The target is a bacterial TrkA-N domain protein.

Target sequence: MKSLSYRLKRAGLDKTKLNSFAVIGLGRFGVAVATTLERMGFSVIAIDKDETKVEEIKDYVSYAKVLDSTNINALREAGVQNVDVAIVSIAHDVEASVLTALLVKELGVKFVISRAISEPHEKILERIGVDLVVYPERDMGVRLAQRLVVPNVIDYMEFSANIKIFEVEPPEPIIGKTIQELDLRKNYNLSIIAIQRGSEVIGNINPFERIQRGDILYIIGTFEDISKFLSRT

Starting binder sequence: DEALMRFLRKPHAGEIIRLFLNLQRAFRRYLEADSGDPGDSPRKVRRYARLLREAEDAAADLNRSLRRHKSDMAPFAFAQFLEFLAQ

Folding the sequences together gives this model.
């Protein structure tokens, strides 16, 4: 699957200049995305046809508008054509979701993200040219399975294609060892990028730093390589 | 990506990564809370409000750290948030 950076570049966007977003559909997903983006420092236009939903979010986003997103003139009047990214989060009405995504693309928004509620909905969104389809229910199952089979991994984040950053509780056998003694790069093709110790995060790790009980290790590598490391310890 | 590798060598990279993982977890908890609608139960409404505030606070903490370190990694944080959503 192509990376987000690749998709943004293909759409003619510079990821270092993204600033403004439209979020269309203010169910639980849309509200969380809109308010999280605002708190991350981005500017959001939040849109729903339900006046009550717009009223509830208006103090938490840059702009909130009541409109029917299947009306292209209403979208234009709200300024949707001027955002960097539009997120279509209409879940309960597949027809409105698809039409809204088409109209947002027609307005010239360079990057359109749409939430899918089913595999058929996802395929329709892909066929009409939505730039990124999010289908959270499928992906949560995969992440759950991965956590169940890799002991000591608390969580992880994507870093690049197949490369992740893992949050790891040190297994008992490595407590007391130095970074140099473990030699994770040579032995496992893994690198420790930080150690959290209490409230402190140690980012400049010297080779003689000893792993302590209660540490959290931030390790970069592949899922296969972290699995080998943690299963052998 | 050379820009991402350059970021990893910065001493504040670990803090930014930890804060992003906290945001990721808080956002996931909100989305996973009760697979059904929140309903009209006051207990369910309070739970969703609490979980949303936790996600918003995690996002604000991340943003404060990015600003404190004069990091132009805000676009990175956004890209990783979108990547998380695509998962």
């Amino acid at each position: 699957m192509k990376s987000l950076s690749y998709r943004l570049k293909r759409a003619g966007l510079d990821k270092t200049k993204l600033n403004s977003f439209a979020v269309i559909g203010l169910g639980r997903f849309g509200v969380a995305v809109a308010t999280t983006l605002e708190r991350m420092g981005f500017s959001v236009i939040a849109i729903d046809k339900d006046e009550t939903k717009v009223e509830e979010i208006k103090d938490y986003v840059s702009y909130a508008k009541v409109l029917d997103s299947t009306n292209i003139n209403a979208l234009r009047e709200a300024g949707v054509q001027n955002v960097d990214v539009a997120i279509v989060s209409i879940a309960h009405d597949v027809e409105a979701s698809v039409l809204t995504a088409l109209l947002v693309k027609e307005l010239g928004v360079k990057f359109v993200i749409s939430r899918a509620i089913s595999e058929p909905h996802e395929k329709i969104l892909e066929r009409i040219g939505v730039d990124l389809v999010v289908y959270p229910e499928r992906d949560m199952g995969v992440r759950l399975a991965q956590r169940l089979v890799v002991p000591n991994v608390i969580d992880y984040m994507e870093f690049s294609a197949n490369i992740k950053i893992f949050e790891v509780e040190p297994p008992e056998p490595i407590i007391g060892k130095t970074i140099q003694e473990l030699d994770l790069r040579k032995n496992y093709n893994l690198s420790i990028i930080a150690i959290q110790r209490g409230s402190e995060v140690i980012g400049n790790i010297n080779p003689f730093e000893r792993i302590q009980r209660g540490d959290i290790l931030y390790i970069i590598g592949t899922f296969e390589d972290i699995s080998k490391f943690l299963s052998r310890t | 990506d050379e820009a991402l590798m350059r970021f990893l060598r910065k001493p504040h990279a670990g803090e930014i990564i930890r804060l992003f993982l906290n945001l990721q977890r808080a956002f996931r908890r909100y989305l996973e809370a009760d697979s059904g609608d929140p309903g009209d139960s006051p207990r369910k409404v309070r739970r969703y409000a609490r979980l949303l505030r936790e996600a918003e606070d995690a996002a604000a903490d991340l943003n404060r750290s990015l600003r404190r370190h004069k990091s132009d990694m805000a676009p990175f944080a956004f890209a990783q948030f979108l990547e998380f959503l695509a998962q």

All complexes here are modelled, so structures and binding outcomes alike are predictions rather than measurements.

## Mutant 1: p.Gln80Leu

The starting binder is our first running best. Its Gln80, in helix 4, lies against target Met157 and hydrogen-bonds to the backbone of Glu158. The binder bearing p.Gln80Leu is predicted to engage the target about as tightly as the running best does. Leucine touches target Met157 and Phe159, so nonpolar contact may offset the lost bond. Ties are not carried forward.

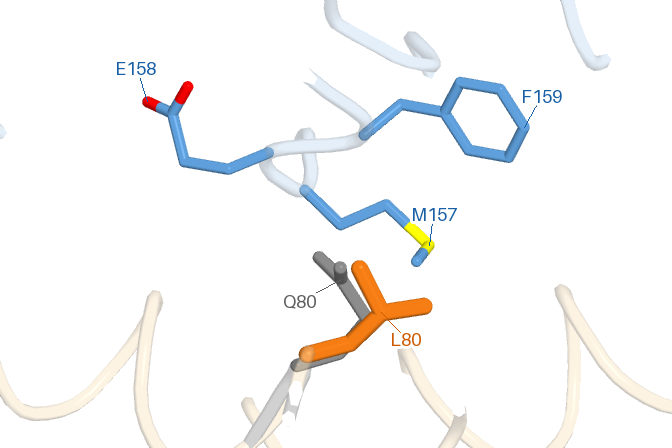
Binder p.Gln80Leu, with the old side chain gray, the new one orange, and target Met157, Glu158 and Phe159 blue. These views use one predicted model apiece and draw its polar contacts as dashes; a bond that most other predictions lack is treated as absent in the text.

## Mutant 2: p.Arg18Ala

Binder Arg18, in helix 2, lies across target strand residues Gln196, Val201 and Tyr218. With alanine, the predicted hold is neither tighter nor looser. Only the Tyr218 contact remains, suggesting that the long side chain adds little.

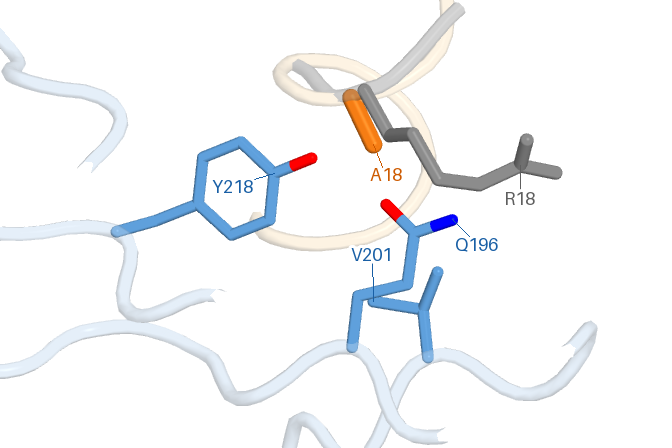
Binder p.Arg18Ala beside target Gln196, Val201 and Tyr218.

## Mutant 3: p.Phe81Leu

Binder Phe81, in helix 4, rests on Thr36 and Met40 of a target helix. Per the model, p.Phe81Leu probably does not alter affinity. Leucine only grazes Thr36, but may supply enough nonpolar bulk to replace the ring.

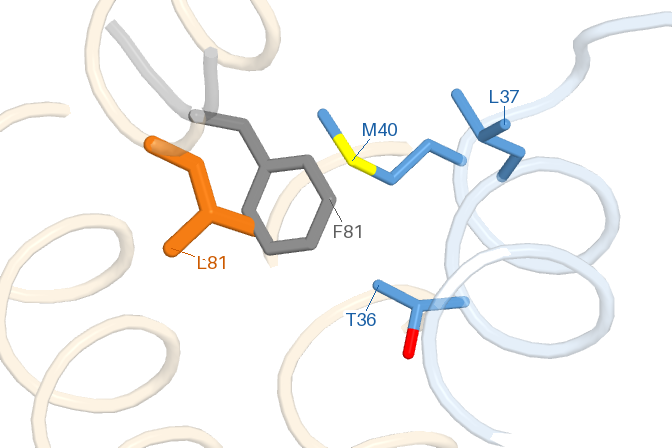
Binder p.Phe81Leu beside target Thr36, Leu37 and Met40.

## Mutant 4: p.Leu62Glu

Binder Leu62, in helix 3, just brushes target Met40. The glutamate mutant is predicted to engage the target far less tightly than the running best, and is discarded. Its placement is too uncertain for contacts to explain the loss. One possibility is that the charge disrupts the binder's own hydrophobic packing.

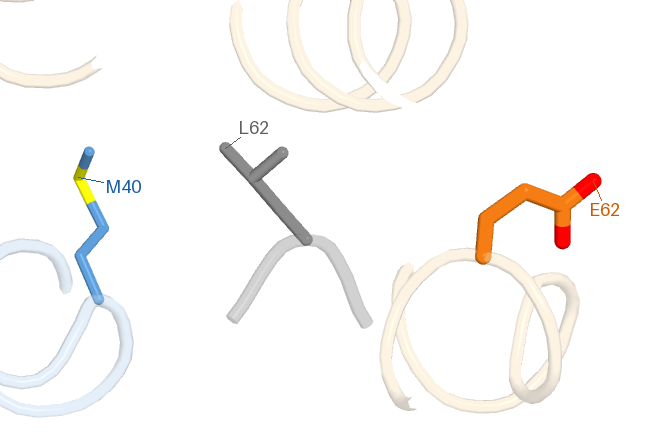
Binder p.Leu62Glu, overlaid on the earlier design's pose, near target Met40.

## Mutant 5: p.Phe27Met

Binder Phe27, in helix 2, covers target helix residues Ala32 and Val33. Change it to methionine, and the computed hold stays about the same. Methionine keeps the Ala32 contact, while binder Leu85 picks up Val33. A flexible hydrophobic side chain appears sufficient, though new hydrogen bonds elsewhere may also compensate.

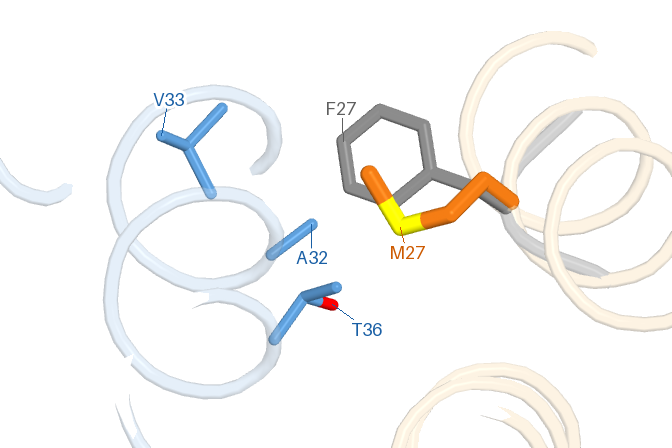
Binder p.Phe27Met beside target Ala32, Val33 and Thr36.

## Mutant 6: p.Phe27Ser

The same ring over target Ala32 and Val33 now gives way to serine. According to the model, this probably lowers affinity, so Phe27 stays. Serine makes no lasting target contact, and binder Gln80 loses its hydrogen bond to the target backbone. Taken with methionine, this suggests that position 27 needs nonpolar bulk.

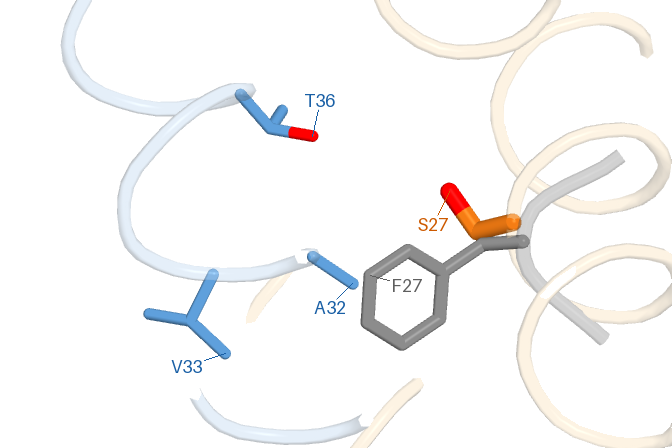
Binder p.Phe27Ser beside target Ala32, Val33 and Thr36.

## Mutant 7: p.Arg18Lys

We return to binder Arg18 and its target partners Gln196, Val201 and Tyr218. The binder bearing lysine is expected to engage about as tightly as the running best. Lysine touches only Gln196. As with alanine, arginine's broader contact seems dispensable.

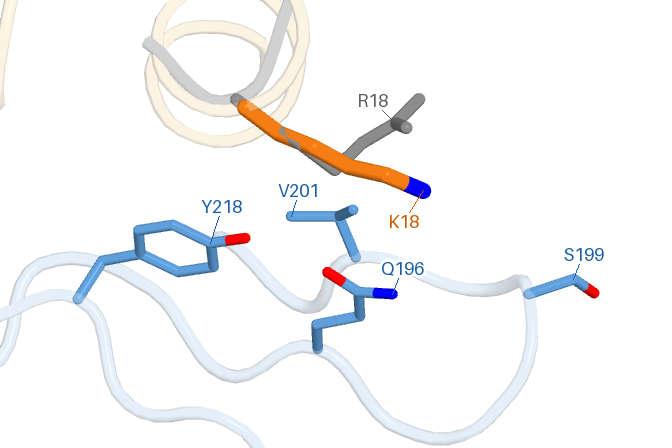
Binder p.Arg18Lys beside target Gln196, Val201 and Tyr218.

## Mutant 8: p.Phe81Asn

Asparagine replaces binder Phe81, which sits on target Thr36 and Met40. The predicted effect is a looser hold, so Phe81 stays. Asparagine finds no stable partner on the target. It is close in size to the tolerated leucine, which points to polarity as the likely problem.

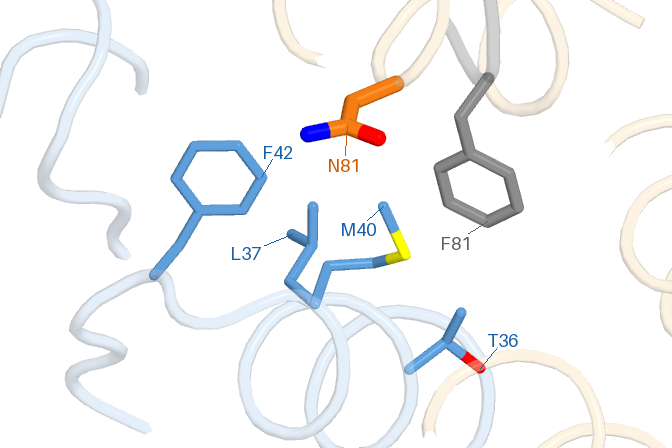
Binder p.Phe81Asn beside target Thr36, Leu37, Met40 and Phe42.

## Mutant 9: p.Pro75His

Binder Pro75, in helix 4, meets target loop residues Lys15 and Thr16. Per the model, p.Pro75His probably leaves affinity unchanged. Histidine touches Thr16 and Lys17 and hydrogen-bonds to the Thr16 backbone. That bond may do little more than replace one to water.

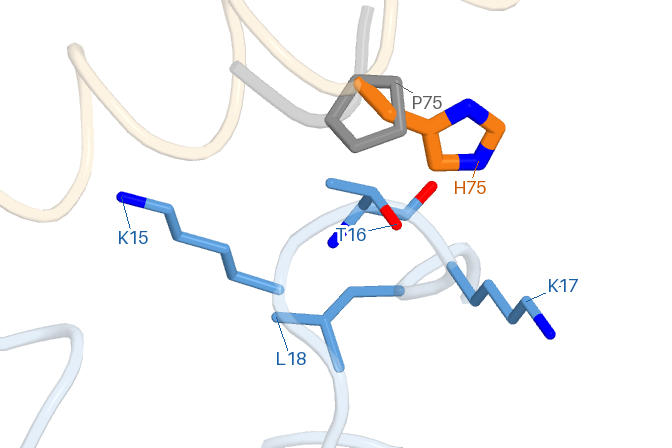
Binder p.Pro75His beside target Lys15, Thr16 and Lys17.

## Mutant 10: p.Ala77Phe

Binder Ala77, in helix 4, scarcely reaches target Met40. The binder bearing p.Ala77Phe is predicted to engage the target far more tightly than the running best, and takes its place. The ring lies against Met157 on a target strand, plausibly filling hydrophobic space that alanine leaves empty. Elsewhere, binder Asp57 gains a salt bridge to target Arg39 and binder Glu15 reaches target Val201, while binder Leu23 leaves target Thr36.

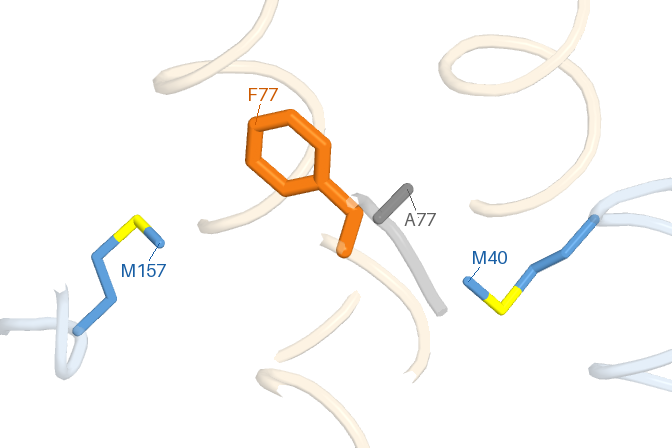
Binder p.Ala77Phe beside target Met40 and Met157.

## Mutant 11: p.Ser35Phe

Binder Ser35, in helix 2, has no persistent contact with the target. With phenylalanine, the modelled hold is neither tighter nor looser. The ring also finds no partner, although some contacts shift elsewhere. Added bulk presumably helps only where it meets a surface.

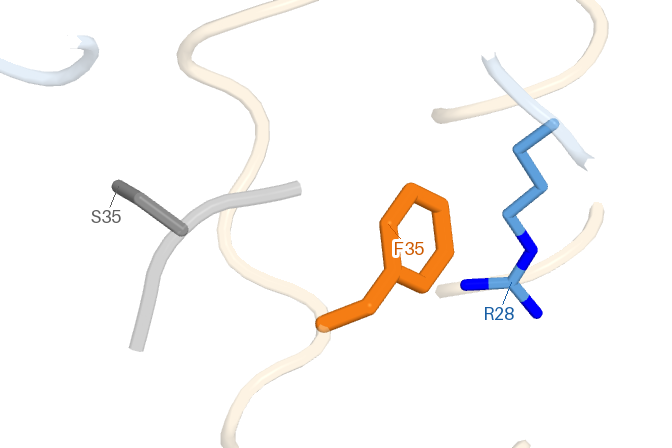
Binder p.Ser35Phe near target Arg28, with the old binder overlaid on the new pose.

## Mutant 12: p.Asp34Ile

Binder Asp34, in helix 2, lies against target Arg28 and forms a salt bridge with it. Per the model, p.Asp34Ile probably boosts affinity, and it joins Phe77 in the running best. Isoleucine still touches that arginine, although the salt bridge and a hydrogen bond from binder Tyr48 are gone. Arginine has a nonpolar stem, and covering it may be worth more than an ion pair that must compete with water.

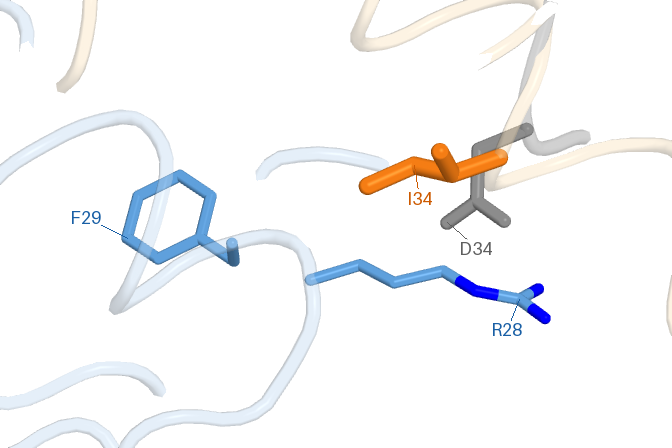
Binder p.Asp34Ile beside target Arg28 and Phe29.

## Mutant 13: p.Pro75Asp

In the running best, Pro75 now rests on target Leu18. The aspartate mutant is predicted to engage the target about as tightly. Aspartate keeps that contact and hydrogen-bonds to the Leu18 backbone. As with histidine, the cost of shedding water may cancel the new bond.

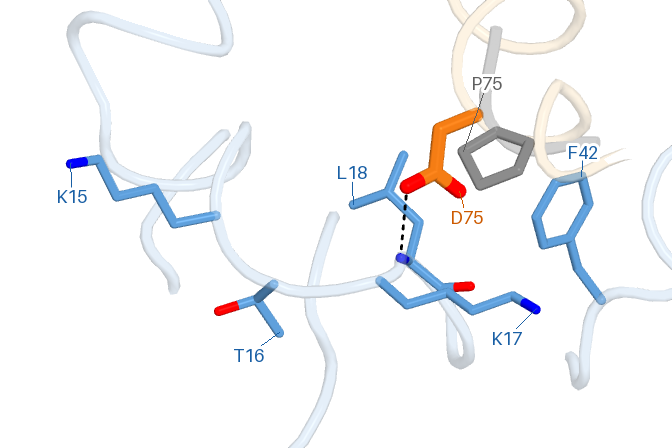
Binder p.Pro75Asp beside target Thr16, Lys17 and Leu18.

## Mutant 14: p.Glu56Met

Binder Glu56, in helix 3, touches target Thr35 and Arg39 and hydrogen-bonds to the threonine. Substitute methionine, and the predicted hold is much the same. Methionine touches both residues and also target Tyr60, apparently an even trade for the hydrogen bond.

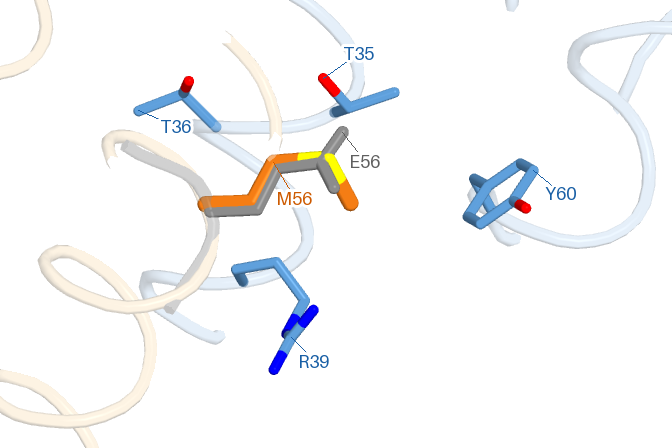
Binder p.Glu56Met beside target Thr35, Arg39 and Tyr60.

## Mutant 15: p.Ile34Arg

Binder Ile34 leans on target Arg28. The model indicates that p.Ile34Arg probably lowers affinity, so isoleucine stays. The new arginine keeps the contact but comes close to target Arg115, making charge repulsion a likely cause. Binder Glu83 also loses its contact and hydrogen bond with target Leu4.

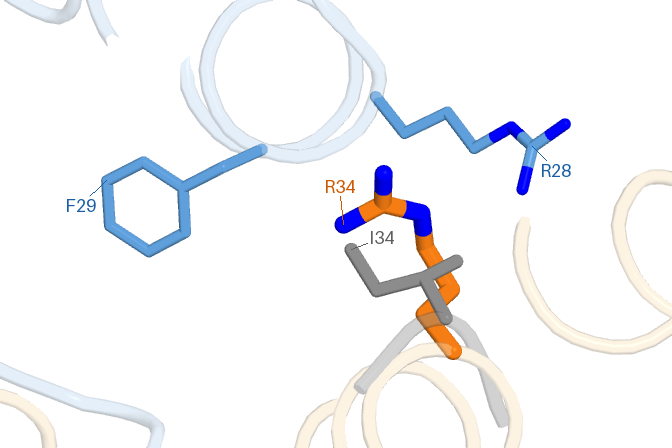
Binder p.Ile34Arg beside target Arg28 and Phe29.

## Mutant 16: p.Phe78Trp

Binder Phe78, in helix 4, sits among target Leu18, Phe21, Leu37 and Phe42. The binder bearing tryptophan is predicted to engage less tightly than the running best, and is set aside. The larger ring keeps the other partners but loses Leu37, and binder Ala59 parts from target Met40. Tryptophan may be too bulky to settle here.

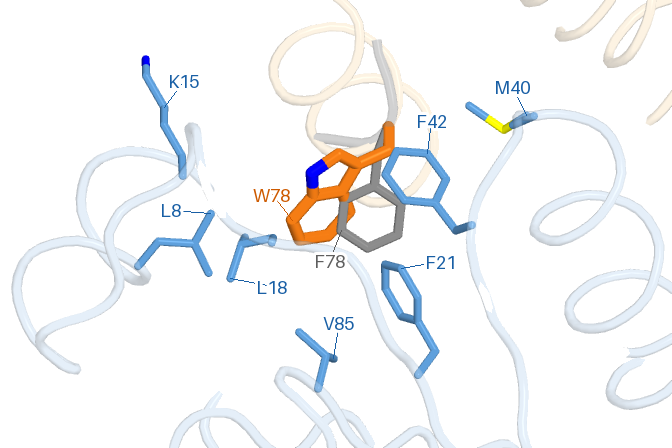
Binder p.Phe78Trp beside target Leu18, Phe21, Met40 and Phe42.

## Mutant 17: p.Phe78Ala

Alanine now replaces the same ring amid target Leu18, Phe21, Leu37 and Phe42. The predicted effect is a tighter hold, and this mutant becomes the running best. Alanine touches only Phe42, so its own contacts do not explain the gain. However, binder Leu23 regains target Thr36, and binder Leu85 reaches target Val33. Binder Ala59 again parts from target Met40, so that loss cannot distinguish alanine from tryptophan. The predicted order of alanine, phenylalanine, then tryptophan suggests that less bulk lets the surrounding interface seat better.

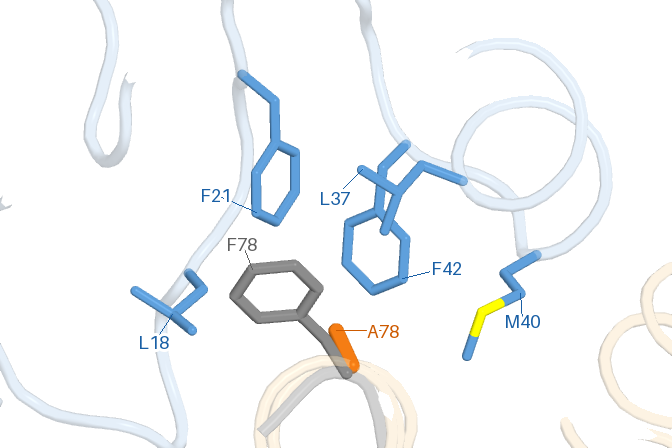
Binder p.Phe78Ala beside target Leu18, Phe21, Leu37 and Phe42.

## What this target wants

The best design overall carries p.Asp34Ile, p.Ala77Phe and p.Phe78Ala. It is predicted to bind far better than the start, and its interface is modelled with confidence.

Final binder sequence: DEALMRFLRKPHAGEIIRLFLNLQRAFRRYLEAISGDPGDSPRKVRRYARLLREAEDAAADLNRSLRRHKSDMAPFFAAQFLEFLAQ

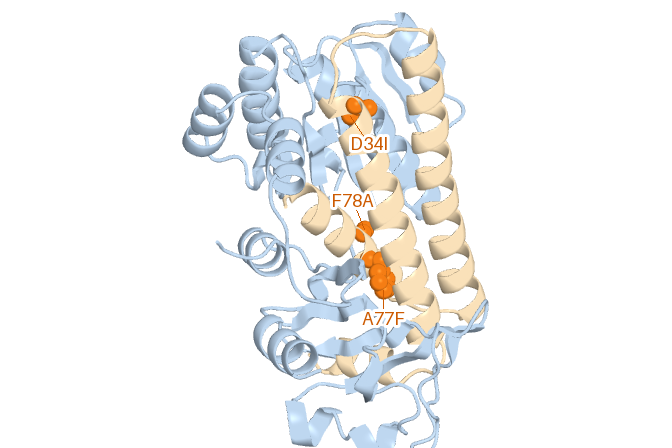
The final complex, with the target pale blue, the binder pale orange, and the side chains that differ from the start as orange spheres.

The predictions favor a largely hydrophobic interface built on binder helices 2 and 4. They prefer phenylalanine to alanine at position 77, against target Met157, but a small side chain next door at 78. Binder positions 27 and 81 call for sizeable nonpolar residues facing the target helix that bears Ala32 through Met40, though neither has to be aromatic. At binder position 34, isoleucine against target Arg28 is favored over either charged residue tried.

Binder positions 18, 35, 56, 75 and 80 tolerate the substitutions tested without predicted gain. Binder Gln24 and Arg25 make polar contacts with target Asp155 in both the starting and final models, but their importance is untested.

The predictions argue against small polar residues at binder positions 27 and 81, positive charge at 34, large rings at 78, and glutamate in place of Leu62, even though that leucine hardly meets the target.